Side-chain substitutions in a nanobody against a blue copper domain protein

The target is a blue (type 1) copper domain-containing protein from Chloroflexota: MFVFKKMYAGLIAVGLLLTACGGQTAAKVENVTITLTEFGVKSSVTDFKVGIPYRFNVTNNGSIAHEIMLMPPLTEDAIGMGMDTGALDEMALAMIEADELTPGATKSFDYTFNETAPAGTLEFACHIPGHYEAGMNLPITVK

The starting binder is a nanobody, numbered sequentially along its chain: DVQLQASGGGSVQAGGSLRLSCVASQNVSSFILLGWYRQVPGSQRERVALIIDDVIDYAGSVEGRFTISRDNAKNSIYLQMNNLKPEDSAVYYCRAIDYRDYWGQGTQVTVSS

Here is the predicted structure of the unmutated complex.
């Protein structure tokens, strides 16, 4: 069963000027390495900047499938309501689903942050039942 | 409404062994997460050993010395603690999750040097 696909946030502002110097410079993509284990998320970068195009290269070094979701932390009320993966997918700003992150898999997605995110407001997480509760999340900031 | 009853704590000399038990009032095979945490006064509870969807996860400080197991017939999980060290002294709590989060009352482990 498939549910979702990657989202792009890569924006290239194209201004068409009537002059010869209207060329665009492609934004430099910054690579980020994310590693998943049982039960943790590690990243080469946790302090991001607005407007920088990032390429997140996610590797599952674990022995079971995992997912990665870029989203706000769950509240206690949301955790207590059960783990509806469809509802969680709708909250995610970006994600790679568990069927793409089987043991040993590497998958990538591109993402550009459009807004700041103070500490405590955004994280990478696995929301497979039990995994988040075991601490499978990584807080991040965006300036 | 799930009840978790932890037992088996006590005082032991360094290098000794203890076995902790946690009995659930319901079928332990239905929980997604089962395991043990510990807490030293003034600190947060820390993970010791977990069974999550049949994957066993140990804290690095206890790996090779502690063994978690489950007995579905007795609705119990166990923590066999070998080669105990003074830094293992803590209150040990069992935890169970089925999408609700349950904690036992804890059992004290004291390891003297």
């Amino acid at each position: 069963m498939f549910v979702f696909k990657k989202m792009y946030a890569g924006l290239i502002a194209v201004g068409l000027l009537l002059t010869a110097c209207g060329g665009q410079t492609a934004a430099k993509v910054e690579n980020v390495t994310i590693t998943l284990t049982e039960f943790g998320v590690k990243s080469s970068v946790t302090d991001f900047k607005v407007g920088i195009p990032y390429r997140f290269n996610v590797t599952n070094n674990g022995s079971i499938a995992h997912e990665i979701m870029l989203m706000p932390p769950l509240t206690e009320d949301a955790i207590g309501m059960g783990m509806d993966t469809g509802a969680l997918d709708e909250m995610a700003l970006a994600m790679i689903e568990a069927d793409e992150l089987t043991p040993g898999a590497t998958k990538s997605f591109d993402y550009t942050f459009n807004e700041t995110a103070p500490a405590g407001t955004l994280e990478f997480a696995c929301h497979i039942p039990g995994h988040y509760e075991a601490g499978m999340n990584l807080p991040i900031t965006v300036k | 409404d799930v009840q978790l009853q932890a037992s088996g704590g006590g005082s032991v000399q360094a290098g000794g062994s203890l076995r902790l038990s946690c009995v659930a009032s319901q079928n332990v095979s239905s929980f997604i997460l089962l395991g043990w945490y510990r807490q030293v006064p003034g600190s947060q509870r820390e993970r010791v050993a977990l069974i999550i969807d049949d994957v066993i996860d140990y804290a690095g400080s206890v790996e090779g010395r502690f063994t978690i197991s489950r007995d579905n017939a007795k609705n119990s999980i166990y923590l066999q603690m070998n080669n105990l060290k003074p830094e293992d002294s803590a209150v040990y709590y069992c935890r169970a999750i089925d999408y609700r989060d349950y904690w036992g009352q804890g059992t004290q482990v004291t390891v003297s040097s």

All structures and effects described here come from computation and not from experiment.

The first variant carries R95L in CDR3 of the binder, where arginine donates a hydrogen bond to the backbone of target E133. Engineered into the starting design, the substitution is predicted to loosen binding, and no reliable pose emerges. Leucine cannot make that hydrogen bond, which may matter in these surroundings. The starting design remains the reference, the best design so far.

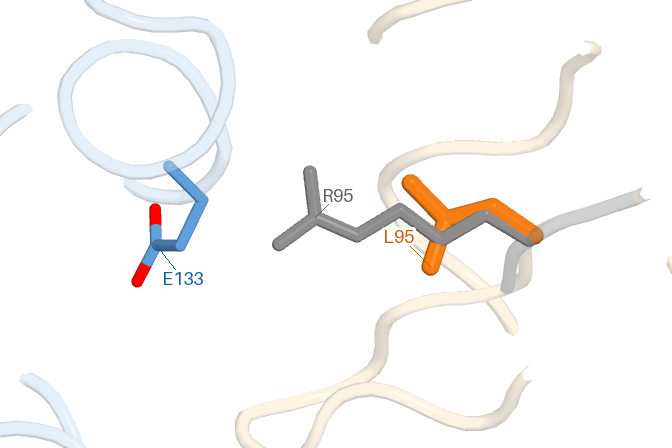
R95L is overlaid on the earlier pose near target E133, with the old side chain in gray, the new one in orange and the target in blue. Each close-up shows one of several predicted models, with close polar atoms joined by dashes; the text counts only contacts that most of the models share.

I97V shortens a CDR3 side chain that rests against target E133. Per the model, binding moves upward. Valine keeps that contact, while binder I32 now reaches target G130 and binder L33 reaches E133. Removing one carbon may let neighboring CDR1 settle closer to the target. This variant becomes the reference.

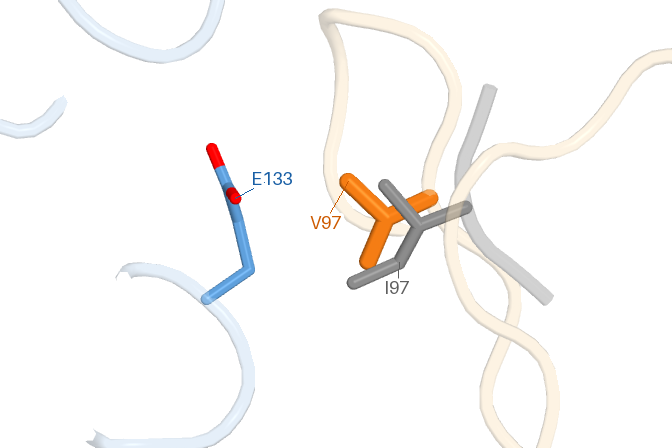
I97V is shown beside target E133.

D57S and R95K come together, replacing a CDR2 aspartate that lies against target F39 and the arginine bonded to the backbone of target E133. The pair seems to diminish predicted affinity sharply, leaving the complex without a dependable pose. Serine offers F39 less surface, and lysine keeps arginine's charge but not its hydrogen-bonding geometry. Either could be responsible, and neither is kept.

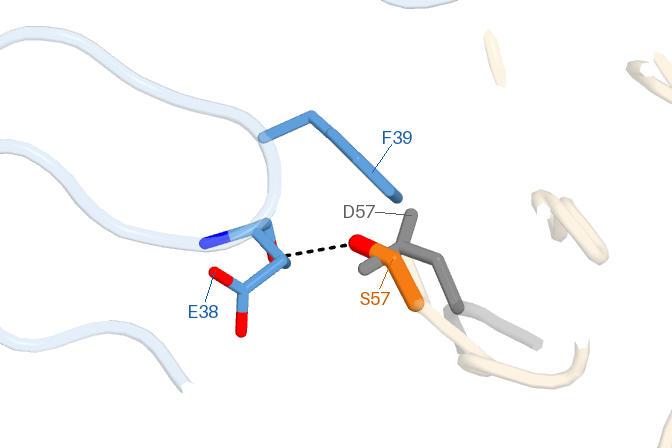
D57S is shown with target E38 and F39.

The next variant combines L33V, at a CDR1 leucine touching helical target residues E133 and A134, with D57L, at the aspartate beside target F39. The model classes it as strongly affinity-reducing and cannot place it with confidence. Valine may fall short of the helix, or leucine may be a poor replacement for a charged group. The reference is unchanged.

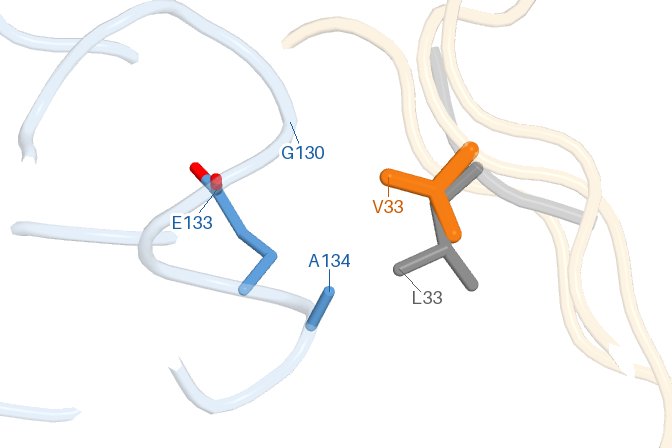
L33V is shown with target G130, E133 and A134.

I52L moves the branch point of a CDR2 side chain that contacts target F39 and G130. Introduced into the reference, it is predicted to tighten binding. Leucine retains both partners and adds target E38, I64, H131 and A134. Nearby, binder L33 gains target G130 and binder L50 gains F39, although binder V55 loses I64. The two isomers are equal in size, so shape is the likely advantage: leucine bridges the target's loops and its helix. The substitution is carried forward.

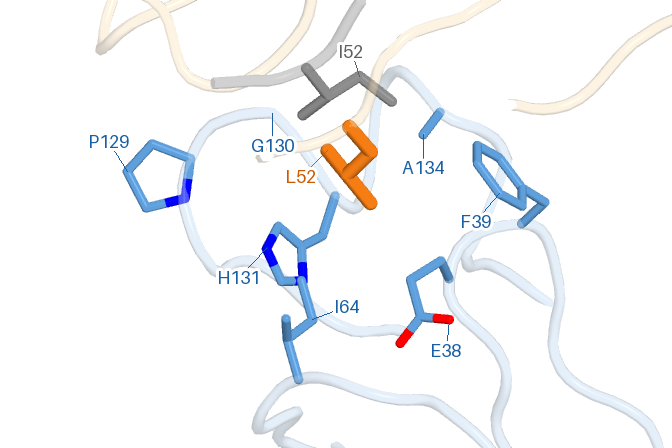
I52L is shown among target E38, F39, I64, P129, G130, H131 and A134.

Y99F removes the hydroxyl from a CDR3 tyrosine that only grazes target G82 and P129. Computed binding moves neither up nor down to any clear degree. Phenylalanine still brushes G82, and binder L52 loses its contact with target G130. The hydroxyl apparently contributes little at this edge of the site, and the reference keeps tyrosine.

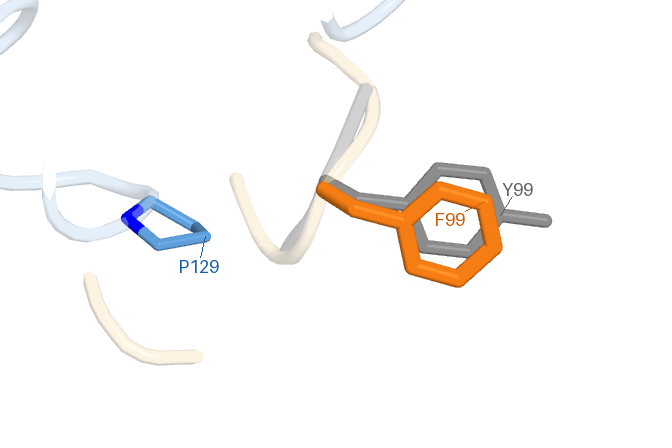
Y99F is shown near target P129.

L52F enlarges the leucine lying between target F39, I64 and H131, and is paired with D101E, at a CDR3 aspartate close to the like-charged target E133. Together they seem to diminish modelled affinity greatly, and no credible pose is found. A rigid ring may not fit where leucine does, while glutamate preserves the potential repulsion and lengthens its reach. Both are discarded.

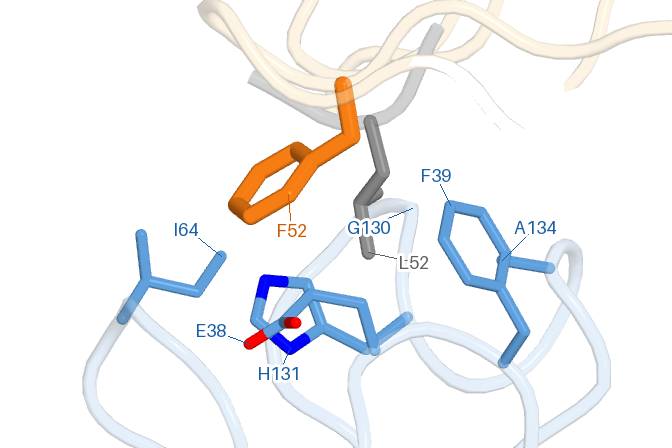
L52F is overlaid on the earlier pose among target E38, F39, I64, G130, H131 and A134.

L50F alters a CDR2 leucine in contact with target F39 and A134. By prediction, this variant is strongly affinity-reducing. Phenylalanine touches the same two residues, but binder L33 loses target G130 and E133, and binder L52 loses target E38. The larger side chain probably acts as a wedge, holding its neighbors off the surface. Leucine stays in the reference.

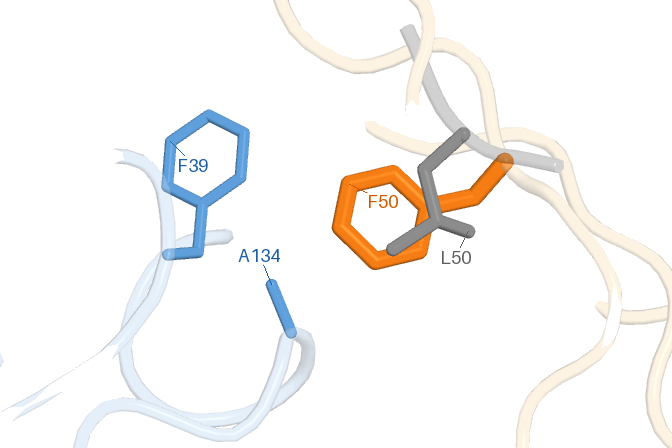
L50F is shown with target F39 and A134.

D53W and V55F place two aromatic rings in CDR2, where aspartate skims target I64 and valine sits against target E38 and F39. Built into the reference, they are expected to loosen binding severely. The pose becomes uncertain, so no new contacts can be assigned. Crowding against the target's loops is plausible, though it cannot be traced to one ring, and the pair is dropped.

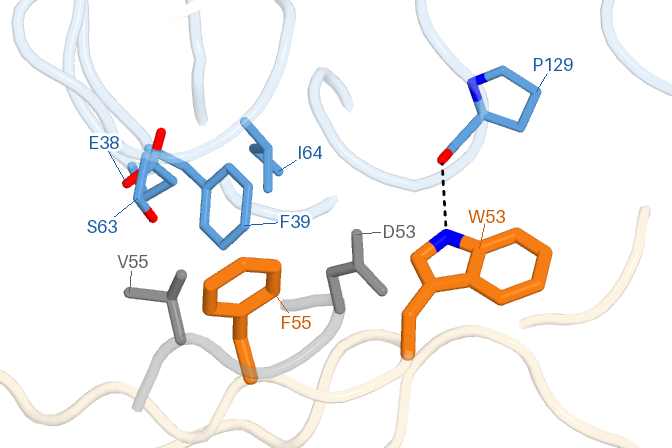
V55F and D53W are shown with target E38, F39, S63, I64 and P129.

V55Y changes only the valine beside target E38 and F39. In the model, binding moves downward. Tyrosine forms hydrogen bonds with target E38 and S63 and adds packing on I64, yet binder L52 loses E38 and A134, and binder L33 loses target G130. The ring appears to make its own contacts at its neighbors' expense, and it is not retained.

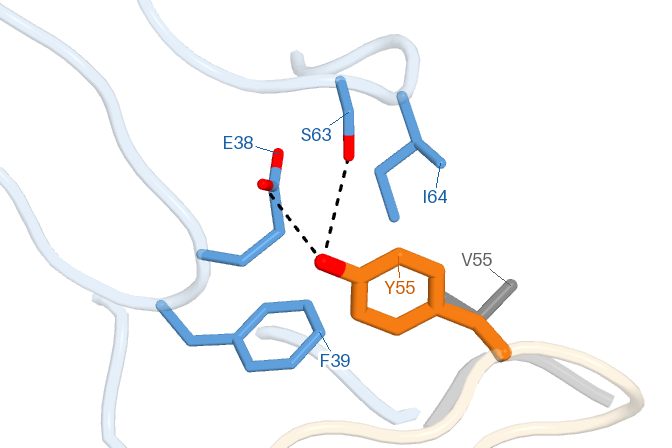
V55Y is shown with target E38, F39, S63 and I64, the old binder laid onto the new pose.

I32V trims a CDR1 isoleucine touching target P129 and G130, while V55S makes the valine beside target E38 and F39 smaller and polar. The combination seems to enhance predicted affinity. Binder V32 keeps only G130. Binder S55 preserves its packing and hydrogen-bonds to target E38 and S63, and binder D53 now meets target I64, although binder L52 loses G130. Serine may supply the bonds that tyrosine made without the bulk, but the gain belongs to the pair. Both enter the reference.

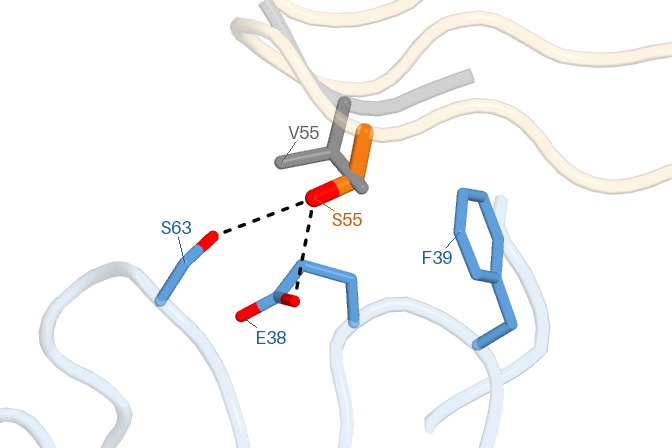
V55S is shown with target E38, F39 and S63.

L52F, at the leucine spanning target F39, I64 and H131, is now combined with I56V, at a CDR2 residue that has little contact with F39. The calculation classes the variant as strongly affinity-reducing and yields no trustworthy pose. Since two different pairs containing L52F behave this way, the ring is the likelier cause, although it is never tested alone. The reference stands.

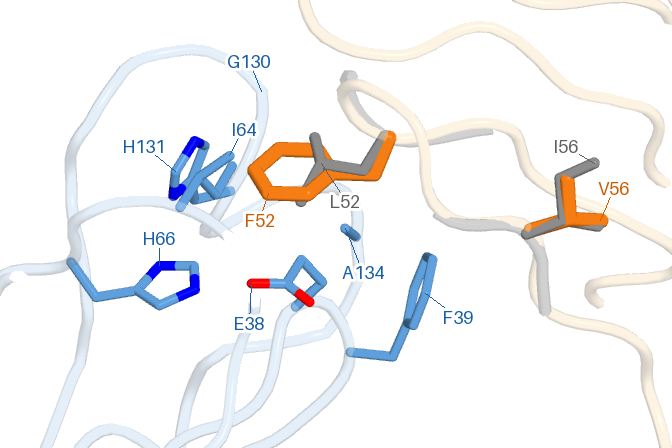
L52F and I56V are overlaid on the earlier pose near target E38, F39, I64, H66, G130, H131 and A134.

L50Y replaces the leucine against target F39 and A134, and S55W replaces the serine bonded to target E38 and S63. Added to the reference, they loosen predicted binding drastically, and no pose is well supported. Each position has already responded poorly to a single aromatic substitution, so excess volume is a reasonable explanation. Neither is adopted.

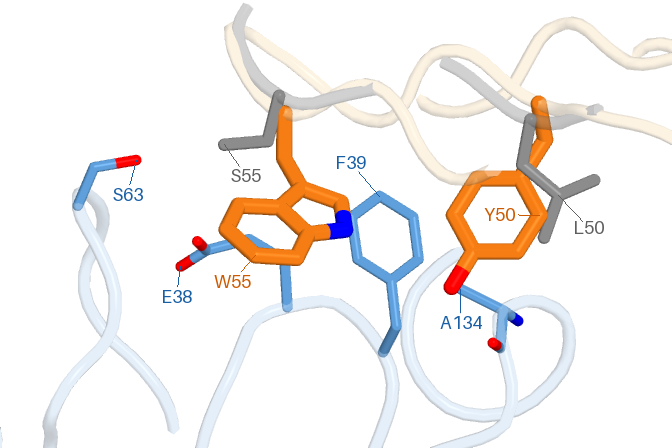
S55W and L50Y are overlaid on the earlier pose with target E38, F39, S63 and A134.

V32I restores isoleucine next to target G130, and D57E lengthens the aspartate against target F39. Per the model, binding declines. Binder I32 regains target P129 and binder E57 still touches F39, so the contacts do not explain the loss. The reference keeps valine and aspartate.

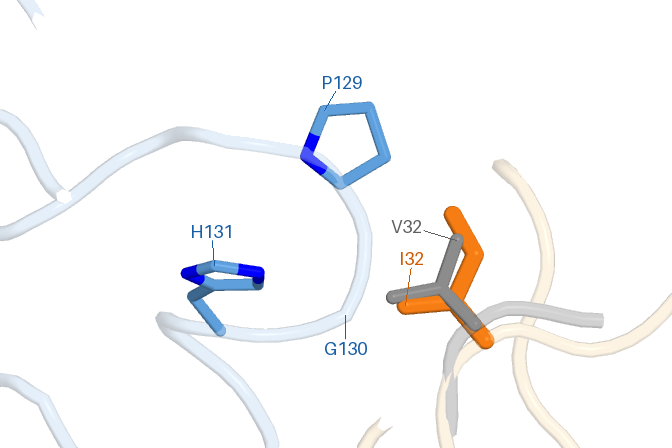
V32I is shown with target P129, G130 and H131.

L33Y changes the CDR1 leucine that lies across target G130, E133 and A134. It seems to diminish computed affinity steeply, with no convincing pose remaining. Glycine and alanine allow close approach to the target's backbone, and a tyrosine ring may be too large for so close a fit. The substitution is rejected.

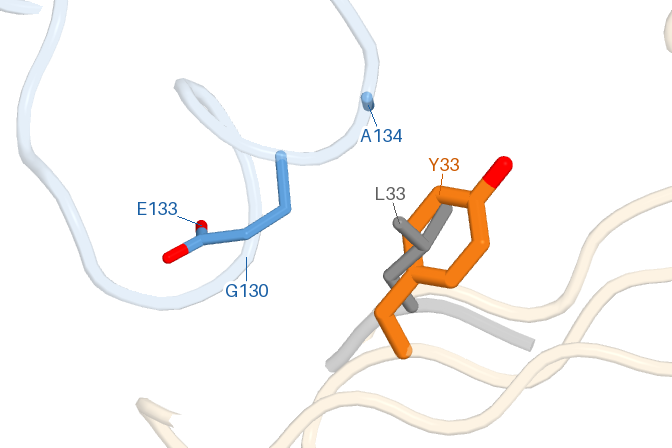
L33Y is shown with target G130, E133 and A134.

L50A cuts back the leucine touching target F39 and A134, and R95L replaces the arginine, which in the current reference simply packs against target E133. The predicted classification is affinity-enhancing. Binder A50 scarcely reaches F39, binder L95 packs on E133, and binder L52 loses A134. Other binder residues engage: framework Y37 hydrogen-bonds to the backbone of E133, framework R47 meets A134, and CDR3 R100 meets target M81.

The two smaller side chains may make room for the framework to approach. R95L is unfavorable in the starting design, but here the arginine has no hydrogen bond to lose and Y37 supplies one, which suggests that the effect depends on context. Neither substitution can be credited alone, and both are kept.

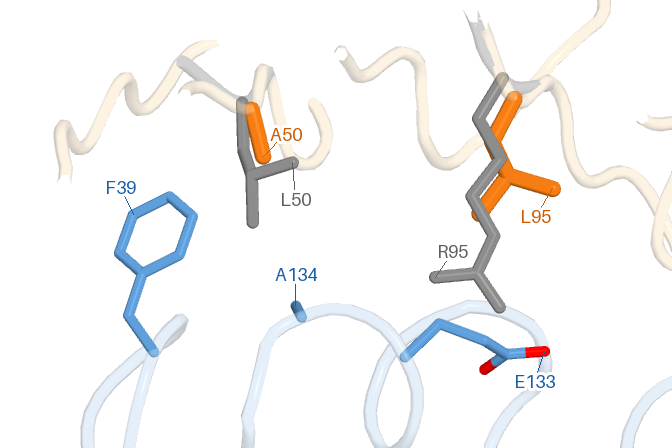
L50A and R95L are shown with target F39, E133 and A134.

This variant is the best overall. It carries I32V, L50A, I52L, V55S, R95L and I97V, has a confidently modelled interface, and is predicted to bind far better than the starting design: DVQLQASGGGSVQAGGSLRLSCVASQNVSSFVLLGWYRQVPGSQRERVAAILDDSIDYAGSVEGRFTISRDNAKNSIYLQMNNLKPEDSAVYYCLAVDYRDYWGQGTQVTVSS

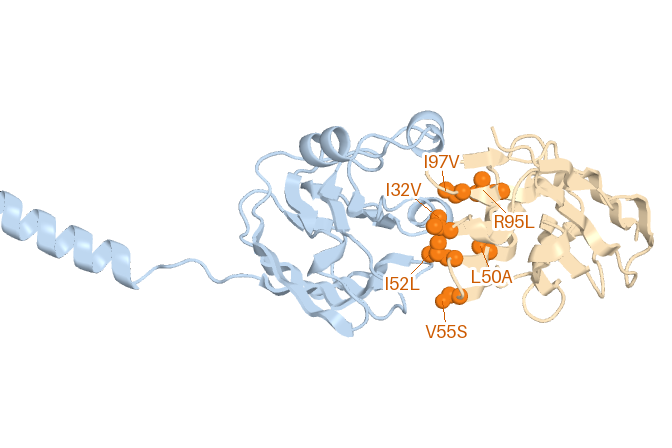
The final complex is shown with the target in pale blue, the binder in pale orange and the side chains that differ from the start as orange spheres.

The predictions favor compact side chains against this target. Binder L52 covers target E38, F39, I64 and H131, flanked by D53, S55 and D57. Leucine is the preferred shape at 52, and a small polar residue appears to suit 55, although its hydrogen bonds are absent from the final model. Around target G130 and E133, the favored binder residues are aliphatic: leucine at 33, valine at 97 and, in company with alanine at 50, leucine at 95.

Polar binder residues complete the modelled interface. Y37 and R47 hydrogen-bond to the target backbone at E133 and A134, R45 forms a salt bridge with target E76, R100 rests on target M81, and D101 makes a backbone hydrogen bond with target G80 despite lying near the like charge of E133.

The predictions weigh against aromatic rings at binder positions 33, 50 and 55, and probably at 52. Every variant that replaces binder D57 also fares worse, though always alongside a second substitution. A side chain that gains contacts while displacing its neighbors is generally disfavored, and a smaller one that lets them approach often does better.